Recognition of a bacterial MPN domain protein by a helical minibinder

The site on this bacterial MPN domain-containing protein mixes nonpolar and charged surface. Leucine, proline and phenylalanine side chains lie among lysines, glutamates and an arginine, spread over helices and loops. A binder has to cover the nonpolar groups closely while leaving the neighboring charges either paired or exposed to water.

Target sequence: MLNKDALEKIYNHSLQGYPNECCGIVTGDEMGITIVHKCRNIQDELHKKDPERYSRDARTAYHIDPKEMLNIFKDAEKKGLKVIAFYHSHPDHAAYFSQEDVDLAMFGDEPSYPDAEYIVISVFNGRVNEVTSFKWDESKKCFQKRIII

Starting binder, 75 residues: QSRREYAKIYAQIIIGMLELLDDDEDEISQPLGKDDDGNEVYLKAKKSSNTLEEIAKEVLEIFEKNPGAAKALAQ

Predicted complex (target, then binder):
Amino acid sequence: MLNKDALEKIYNHSLQGYPNECCGIVTGDEMGITIVHKCRNIQDELHKKDPERYSRDARTAYHIDPKEMLNIFKDAEKKGLKVIAFYHSHPDHAAYFSQEDVDLAMFGDEPSYPDAEYIVISVFNGRVNEVTSFKWDESKKCFQKRIII
Amino acid sequence: QSRREYAKIYAQIIIGMLELLDDDEDEISQPLGKDDDGNEVYLKAKKSSNTLEEIAKEVLEIFEKNPGAAKALAQ
Repeated sequence: MLNKDALEKIYNHSLQGYPNECCGIVTGDEMGITIVHKCRNIQDELHKKDPERYSRDARTAYHIDPKEMLNIFKDAEKKGLKVIAFYHSHPDHAAYFSQEDVDLAMFGDEPSYPDAEYIVISVFNGRVNEVTSFKWDESKKCFQKRIII
Repeated sequence: QSRREYAKIYAQIIIGMLELLDDDEDEISQPLGKDDDGNEVYLKAKKSSNTLEEIAKEVLEIFEKNPGAAKALAQ
């Protein structure tokens, strides 16, 4: 479970990004080291470049640049850290975990990051509405929901 | 983290890169690190022909053949 300082950074990022979805990656270790990487949401750029392939803009979708993801992953390896969470915000919508979110989290029928939390921040104009965590449950073979707020 | 787990993560990121290619582009050459001679080792992948599992297998083979490139993964 993420500490208060990390959650505060994530909430502030979601408020600053409103009305667009924000996204990011959290790395950390067992000793409590935690780094929040605020990522660029490149969805607007993709939508403008290829609206047939990317029909939604950044208000209702997000995309982290894969090169940015790779750099964060390599940095974590050098520091002895691992990815412990992903997050993205839902402006004006509930904090649900869609089938698209599930598909992105999987490598075939196995999770790519079995120990990571996927945090969704429902944000309305000026406030965080609800925050939900989703984590893979190996025994049930599905993501389990836990309400943070 | 085992070499197999890291290869799967790399492969997913590389598939993401392939998916973002323009319609007139089909391939990328992704540096993975340096071999024992100090030369950069590349993964070459094509959007039209490589699957996620094939990319993961190739990344793993590259790391196994080039221990310097996989230094963090050998720990």

All structures and binding effects here are computed, not measured, and may be mistaken. The binder meets the target mainly through its first helix, with further contacts from a loop and its second helix. Mutations are always in the binder, and the partners they touch belong to the target. Each variant is made from the baseline, the best design so far, and its mutations are carried forward only if it improves on that design.

1. Leu20, in the first helix, is mutated to Ser. The leucine rests against the target's Leu46, His63 and Pro66. Computed binding goes down. Serine makes a backbone hydrogen bond to Lys49 but loses those contacts, probably because it is too small and polar to cover this patch.

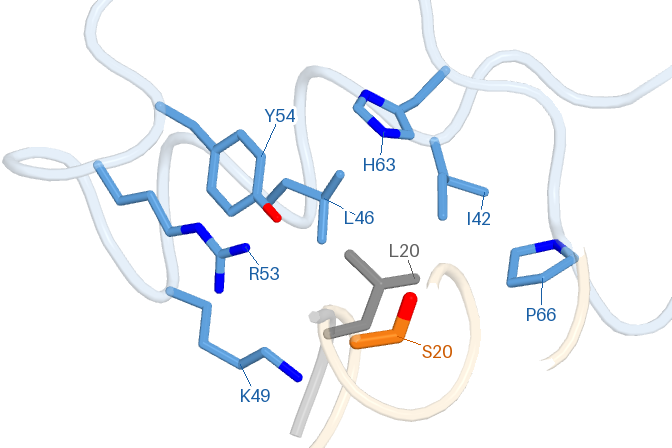
Leu20 to Ser near the target's Leu46, His63 and Pro66, with the old side chain gray, the new one orange and target residues blue. Throughout, dashed lines are the polar contacts of just the one model drawn; the text goes by what most predictions agree on, which may be fewer bonds.

2. Loop residue Leu21, whose backbone hydrogen-bonds to the target's Arg53, becomes Phe. Predicted affinity is lower. The ring only grazes Lys49, and the backbone bonds from binder positions 19 and 21 to Arg53 disappear. The loop seems to shift, and new contacts from the binder's Glu19 and Leu20 do not compensate.

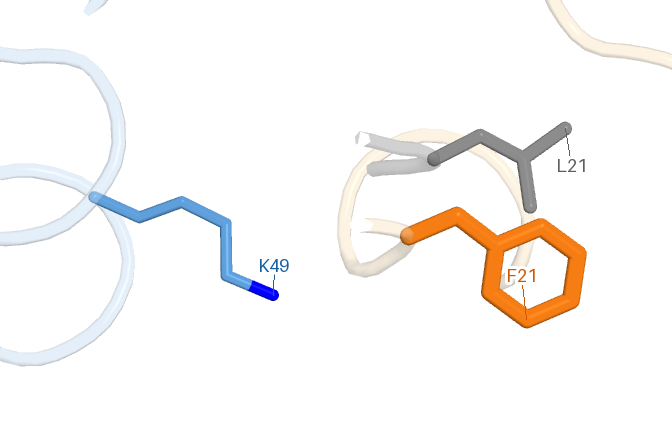
Leu21 to Phe beside the target's Lys49.

3. The first helix takes Ile9 to Met, Ala11 to His and Ile13 to Met. Ile9 lies against the target's Phe73 and Tyr113, Ala11 brushes Phe107, and Ile13 meets Pro66 and Leu70. By the model, this variant is far less likely to bind. It has no reliable placement on the target. Flexible methionines may fit less well than compact isoleucines, but no single mutation can be blamed.

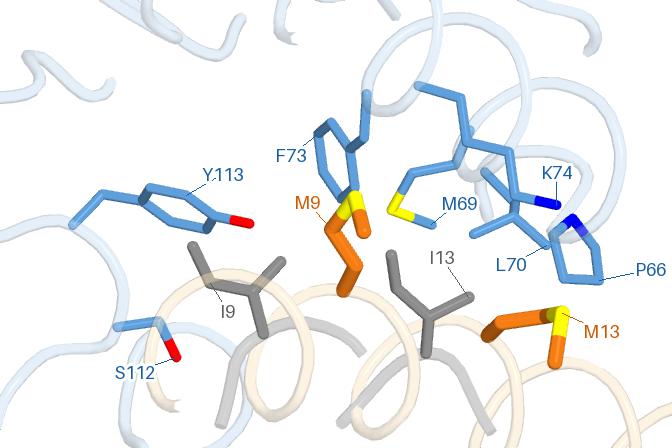
Ile9 to Met and Ile13 to Met, with the target's Pro66, Leu70, Phe73 and Tyr113.

4. Ile15, a first-helix residue with no lasting target contact, becomes Lys. Computed binding goes up, and this variant becomes the baseline. The lysine has no steady partner either, so contacts do not explain the gain. A charged side chain may simply suit a position facing water.

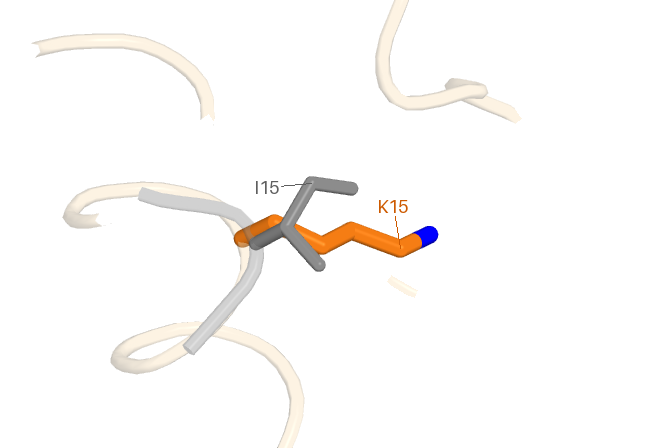
Ile15 to Lys, with no target residue close enough to be drawn.

5. Arg4 to Ser, Gln12 to Lys and Met17 to Phe come together in the first helix. Arg4 skims the target's Glu110. Gln12 touches Phe107 and hydrogen-bonds to Ser112 and the Met106 backbone, while Met17 covers Pro66, Lys67 and Leu70. The variant has lower predicted affinity. Lys12 and Phe17 keep the old partners, and Lys12 adds a bond to the Leu104 backbone, but Ser4 makes no steady contact. The binder's Tyr6 also leaves Glu77, and its Leu20 leaves Leu46, suggesting a poorer seating of the helix.

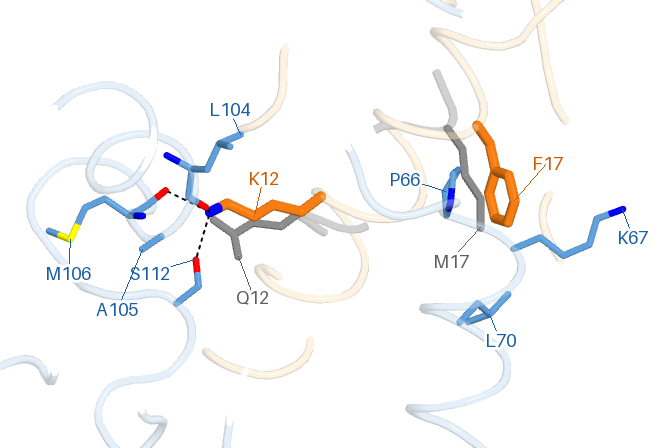
Gln12 to Lys and Met17 to Phe, with the target's Pro66, Lys67, Leu70, Met106 and Ser112.

6. Tyr6 to Trp, Met17 to Phe and Glu19 to Asp span the first helix. Tyr6 lies against the target's Phe73 and Glu77, Met17 covers Pro66, Lys67 and Leu70, and Glu19 holds Arg53 by a salt bridge and a backbone hydrogen bond. Predicted affinity is higher, and all three mutations enter the baseline. Trp6 extends the contact to Lys74, and Phe17 sits on Pro66 and Lys67. Asp19 keeps the salt bridge while touching and hydrogen-bonding to Tyr54. The broader ring and the shorter acid are both plausible contributors, though neither is tested alone.

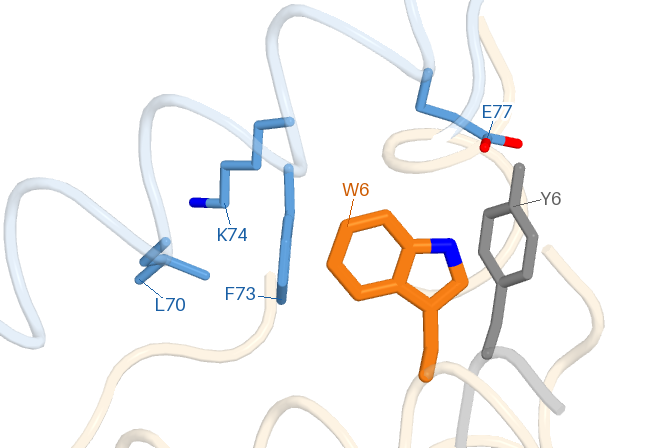
Tyr6 to Trp, with the target's Leu70, Phe73, Lys74 and Glu77.

7. This variant combines Ser49 to Tyr, Leu52 to Lys and Ala74 to Ser. Ser49, in a loop, has no steady partner. Leu52, in the second helix, leans on the target's Phe107, and Ala74, in the third, grazes Glu77. Computed binding is essentially unchanged, so the baseline stands. Lys52 still meets Phe107, presumably through its methylene chain, and adds a hydrogen bond to the Met106 backbone. Tyr49 and Ser74 gain no partners.

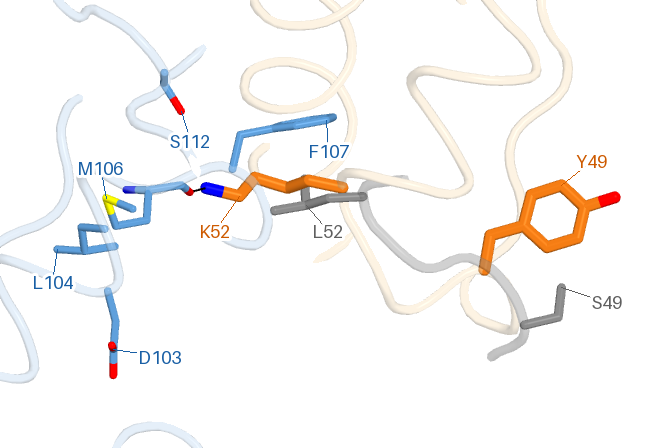
Leu52 to Lys and Ser49 to Tyr, with the target's Met106 and Phe107.

8. Leu20 becomes Phe. In the current baseline, the leucine nestles among the target's Ile42, Leu46 and Pro66, with a backbone hydrogen bond to Lys49. Predicted affinity is much lower. The ring keeps Ile42 and Leu46 and reaches Glu45, but loses Pro66 and the Lys49 bond. Nonpolar character alone seems insufficient here, as a flat ring cannot sit where the branched leucine does.

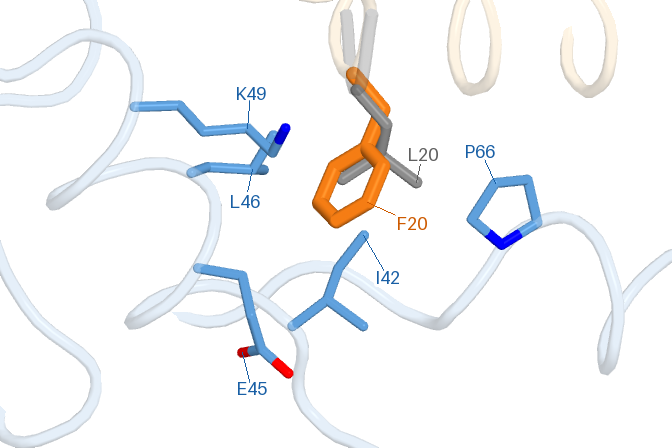
Leu20 to Phe among the target's Ile42, Glu45, Leu46, Lys49 and Pro66.

9. Asp19 to Glu joins Leu52 to Pro and Ala56 to Ile. Asp19 engages the target's Arg53 and Tyr54, while the two second-helix residues touch Phe107. The model finds this variant less likely to bind. Glu19 makes backbone hydrogen bonds to Arg53 and Tyr54 but no salt bridge. Pro52 stays against Phe107, whereas Ile56 loses it. Either lost interaction could account for the decline.

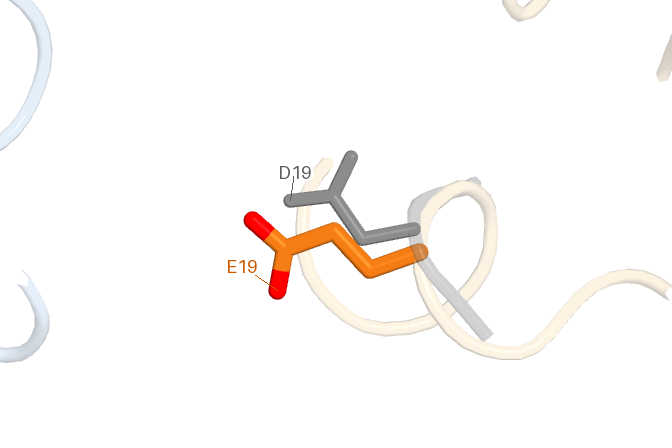
Asp19 to Glu, with the old binder laid onto the new pose and no target residue close enough to be drawn.

10. Leu52, the second-helix neighbor of the target's Phe107, becomes Phe. Computed binding goes down. The two rings touch, but the binder's Gln12 loses its Ser112 hydrogen bond and its close fit against Tyr113, meeting Met69 instead. The bulky ring may disturb the adjacent polar contacts.

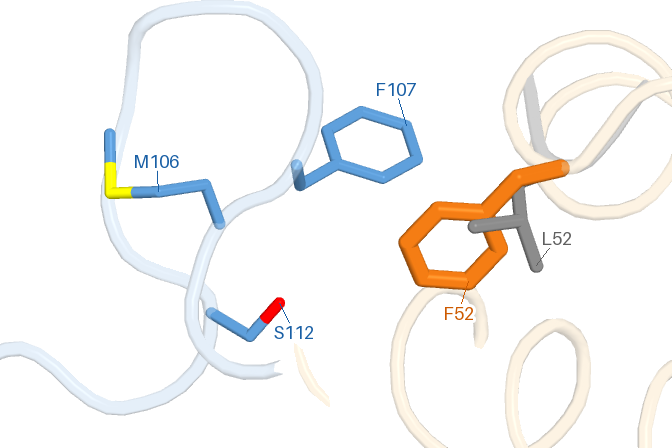
Leu52 to Phe near the target's Met106, Phe107 and Ser112.

11. The mutations are Gln1 to Met, Leu20 to Tyr and Ala74 to Glu. Gln1 rests on the target's Glu77 and makes a backbone hydrogen bond to it, Ala74 grazes the same residue, and Leu20 sits among Ile42, Leu46 and Pro66. Predicted affinity falls sharply. Met1 retains only the backbone bond, and Glu74 remains marginal. Tyr20 hydrogen-bonds to Glu45 but leaves Pro66, echoing variant 8 and making the ring the likeliest cause.

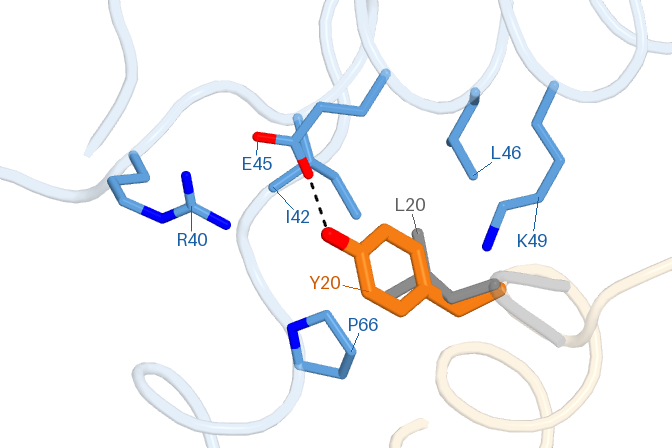
Leu20 to Tyr among the target's Ile42, Glu45, Leu46 and Pro66.

12. Trp6 to Tyr, Lys8 to Trp and Phe17 to Leu all fall in the first helix. Trp6 covers the target's Phe73, Lys74 and Glu77. Lys8 lies along Phe107 and forms a salt bridge with Glu110, and Phe17 meets Pro66 and Lys67. Computed binding goes down steeply. Trp8 spreads over Leu104, Met106, Phe107, Ser112 and Tyr113, leaving Glu110 to the binder's Arg4. Tyr6 only hydrogen-bonds to Glu77, and Leu17 scarcely reaches Lys67. The broad new contact apparently cannot offset the combined losses.

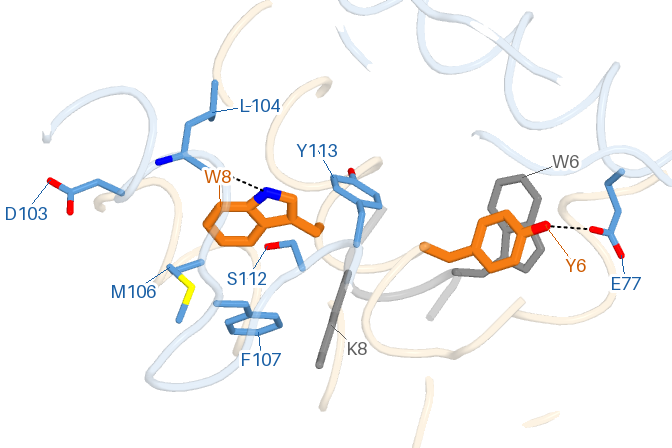
Lys8 to Trp and Trp6 to Tyr, with the target's Glu77, Leu104, Phe107, Ser112 and Tyr113.

13. Ile13, midway along the first helix against the target's Pro66, Met69 and Leu70, becomes Phe. By the model, binding is much less likely. The ring loses Met69. The binder's Lys8 also loses its Glu110 salt bridge, and its Gln12 no longer bonds to Ser112. Extra bulk at the center probably displaces the helix.

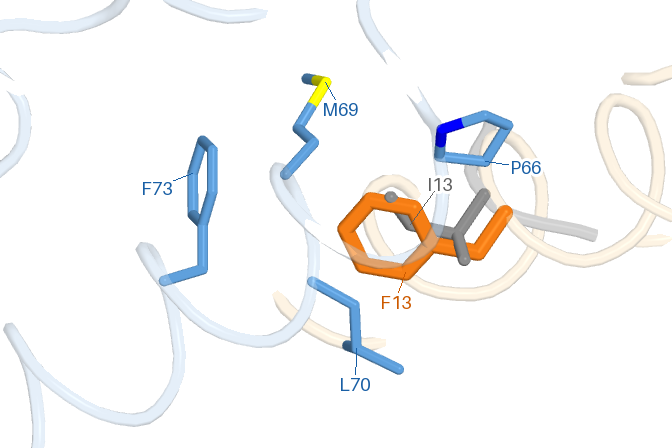
Ile13 to Phe against the target's Pro66, Met69, Leu70 and Phe73.

14. Gln1 to Arg accompanies Leu20 to Phe and Leu73 to Ile. Gln1 contacts the target's Glu77, Leu20 occupies the Ile42, Leu46 and Pro66 patch, and third-helix Leu73 brushes Lys74 and Glu77. The predicted affinity is far lower. Arg1 gains a salt bridge to Glu77 and Ile73 stays peripheral, but Phe20 again trades Pro66 for Glu45. That mutation was very costly alone and probably dominates here.

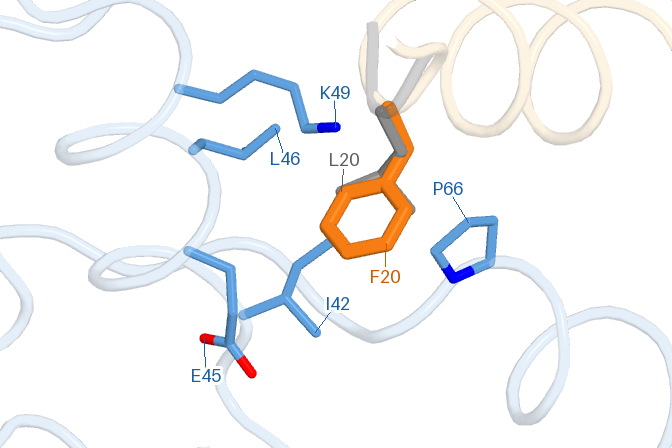
Leu20 to Phe, with the target's Ile42, Glu45, Leu46 and Pro66.

15. Leu20 to Phe is combined with Asp22 to Glu and Ala74 to Leu. Leu20 sits in its nonpolar patch, loop residue Asp22 pairs with the target's Lys49, and Ala74 skims Glu77. Computed binding drops a long way. Glu22 preserves the salt bridge, and Leu74 adds no partner. Phe20 keeps the backbone bond to Lys49 yet misses Pro66, which again points to a misfit of the side chain.

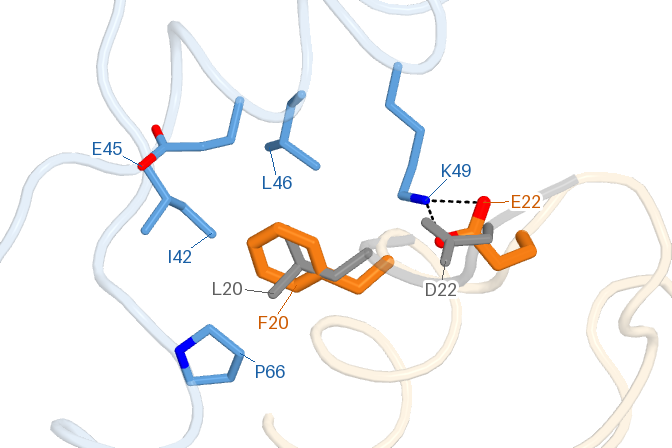
Leu20 to Phe and Asp22 to Glu near the target's Leu46, Lys49 and Pro66.

16. Lys8, which lies along the target's Phe107 and pairs with Glu110, becomes Met. The model makes this variant far less likely to bind. Methionine touches Phe107 and Ser112 but cannot form the salt bridge, which passes to the binder's Arg4. Farther off, its Gln1 releases Glu77 and its Leu20 loses the Lys49 bond. Since the two side chains are similar in size, the missing charge is the probable cause.

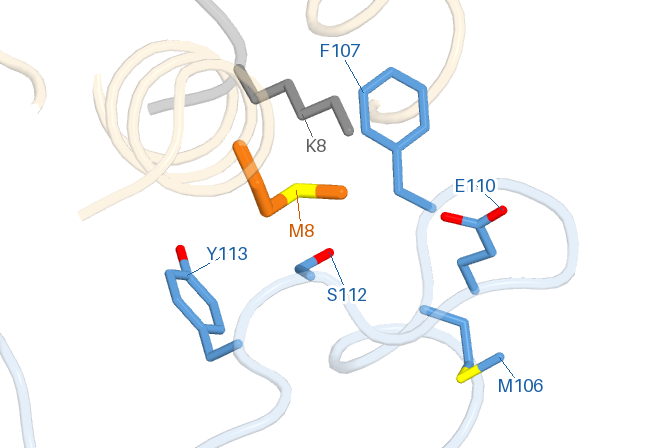
Lys8 to Met near the target's Phe107, Glu110 and Ser112.

17. Leu52, against the target's Phe107, becomes Pro with no other mutation. Predicted affinity holds about level, and the baseline is retained. Proline keeps the contact, and the binder's Ala11 joins it. Proline often disrupts helices but may be tolerated near this one's start. The loss in variant 9 therefore more likely involves position 19 or 56.

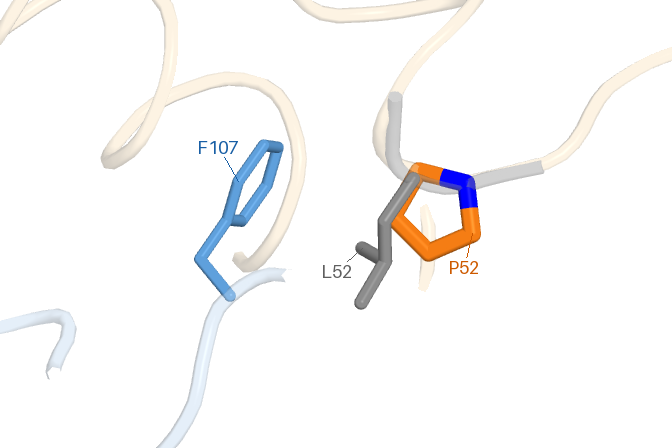
Leu52 to Pro beside the target's Phe107.

18. Ala74, in the third helix at the fringe of the target's Glu77, becomes Asn. Computed binding hardly moves, and the mutation is not kept. Asparagine makes the same faint contact, consistent with a position at the rim of the interface.

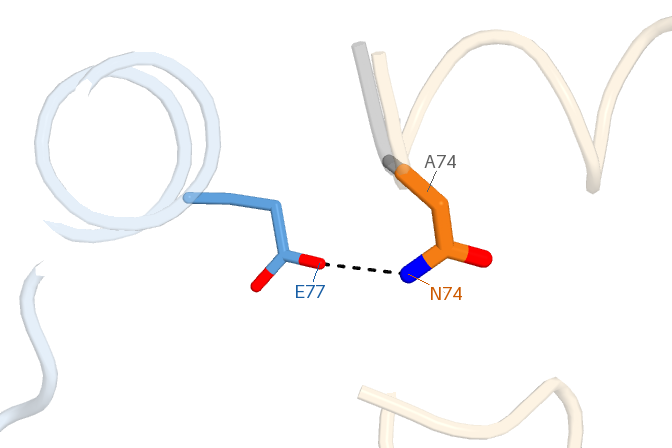
Ala74 to Asn near the target's Glu77.

The best design overall is variant 6, which carries Tyr6 to Trp, Ile15 to Lys, Met17 to Phe and Glu19 to Asp. Its modelled interface is confident, and its predicted affinity is far higher than that of the starting binder.

Final sequence: QSRREWAKIYAQIIKGFLDLLDDDEDEISQPLGKDDDGNEVYLKAKKSSNTLEEIAKEVLEIFEKNPGAAKALAQ

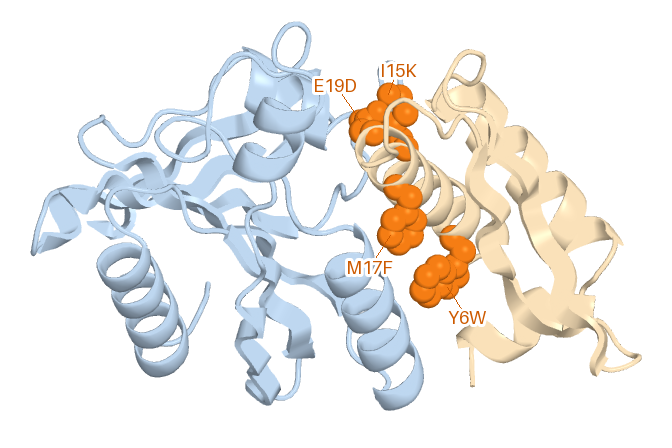
The final complex, with the target pale blue, the binder pale orange and side chains that differ from the start as orange spheres.

The predictions favor a first helix with closely fitted aliphatic side chains: Leu20 against the target's Ile42, Leu46 and Pro66, and Ile13 against Pro66, Met69 and Leu70. The binder's Ile9 and Tyr10 continue this nonpolar face over Phe73 and Leu70. Its Trp6 covers Phe73, Lys74 and Glu77, and its Phe17 covers Pro66 and Lys67, although those two rings are favored only as part of a set with Asp19.

Around this core, the predictions favor complementary polar groups. Binder Lys8 pairs with Glu110, Asp19 with Arg53 and Tyr54, and Asp22 with Lys49, while Gln12 hydrogen-bonds to Ser112 and Tyr113. Position 15 does better with lysine than with isoleucine, despite ending up near the target's Arg53. Position 52 accepts leucine or proline against Phe107, and position 74 accepts small polar residues. The changes to avoid are aromatic rings at binder positions 13, 20, 21 and 52, serine at 20, and loss of the positive charge at 8.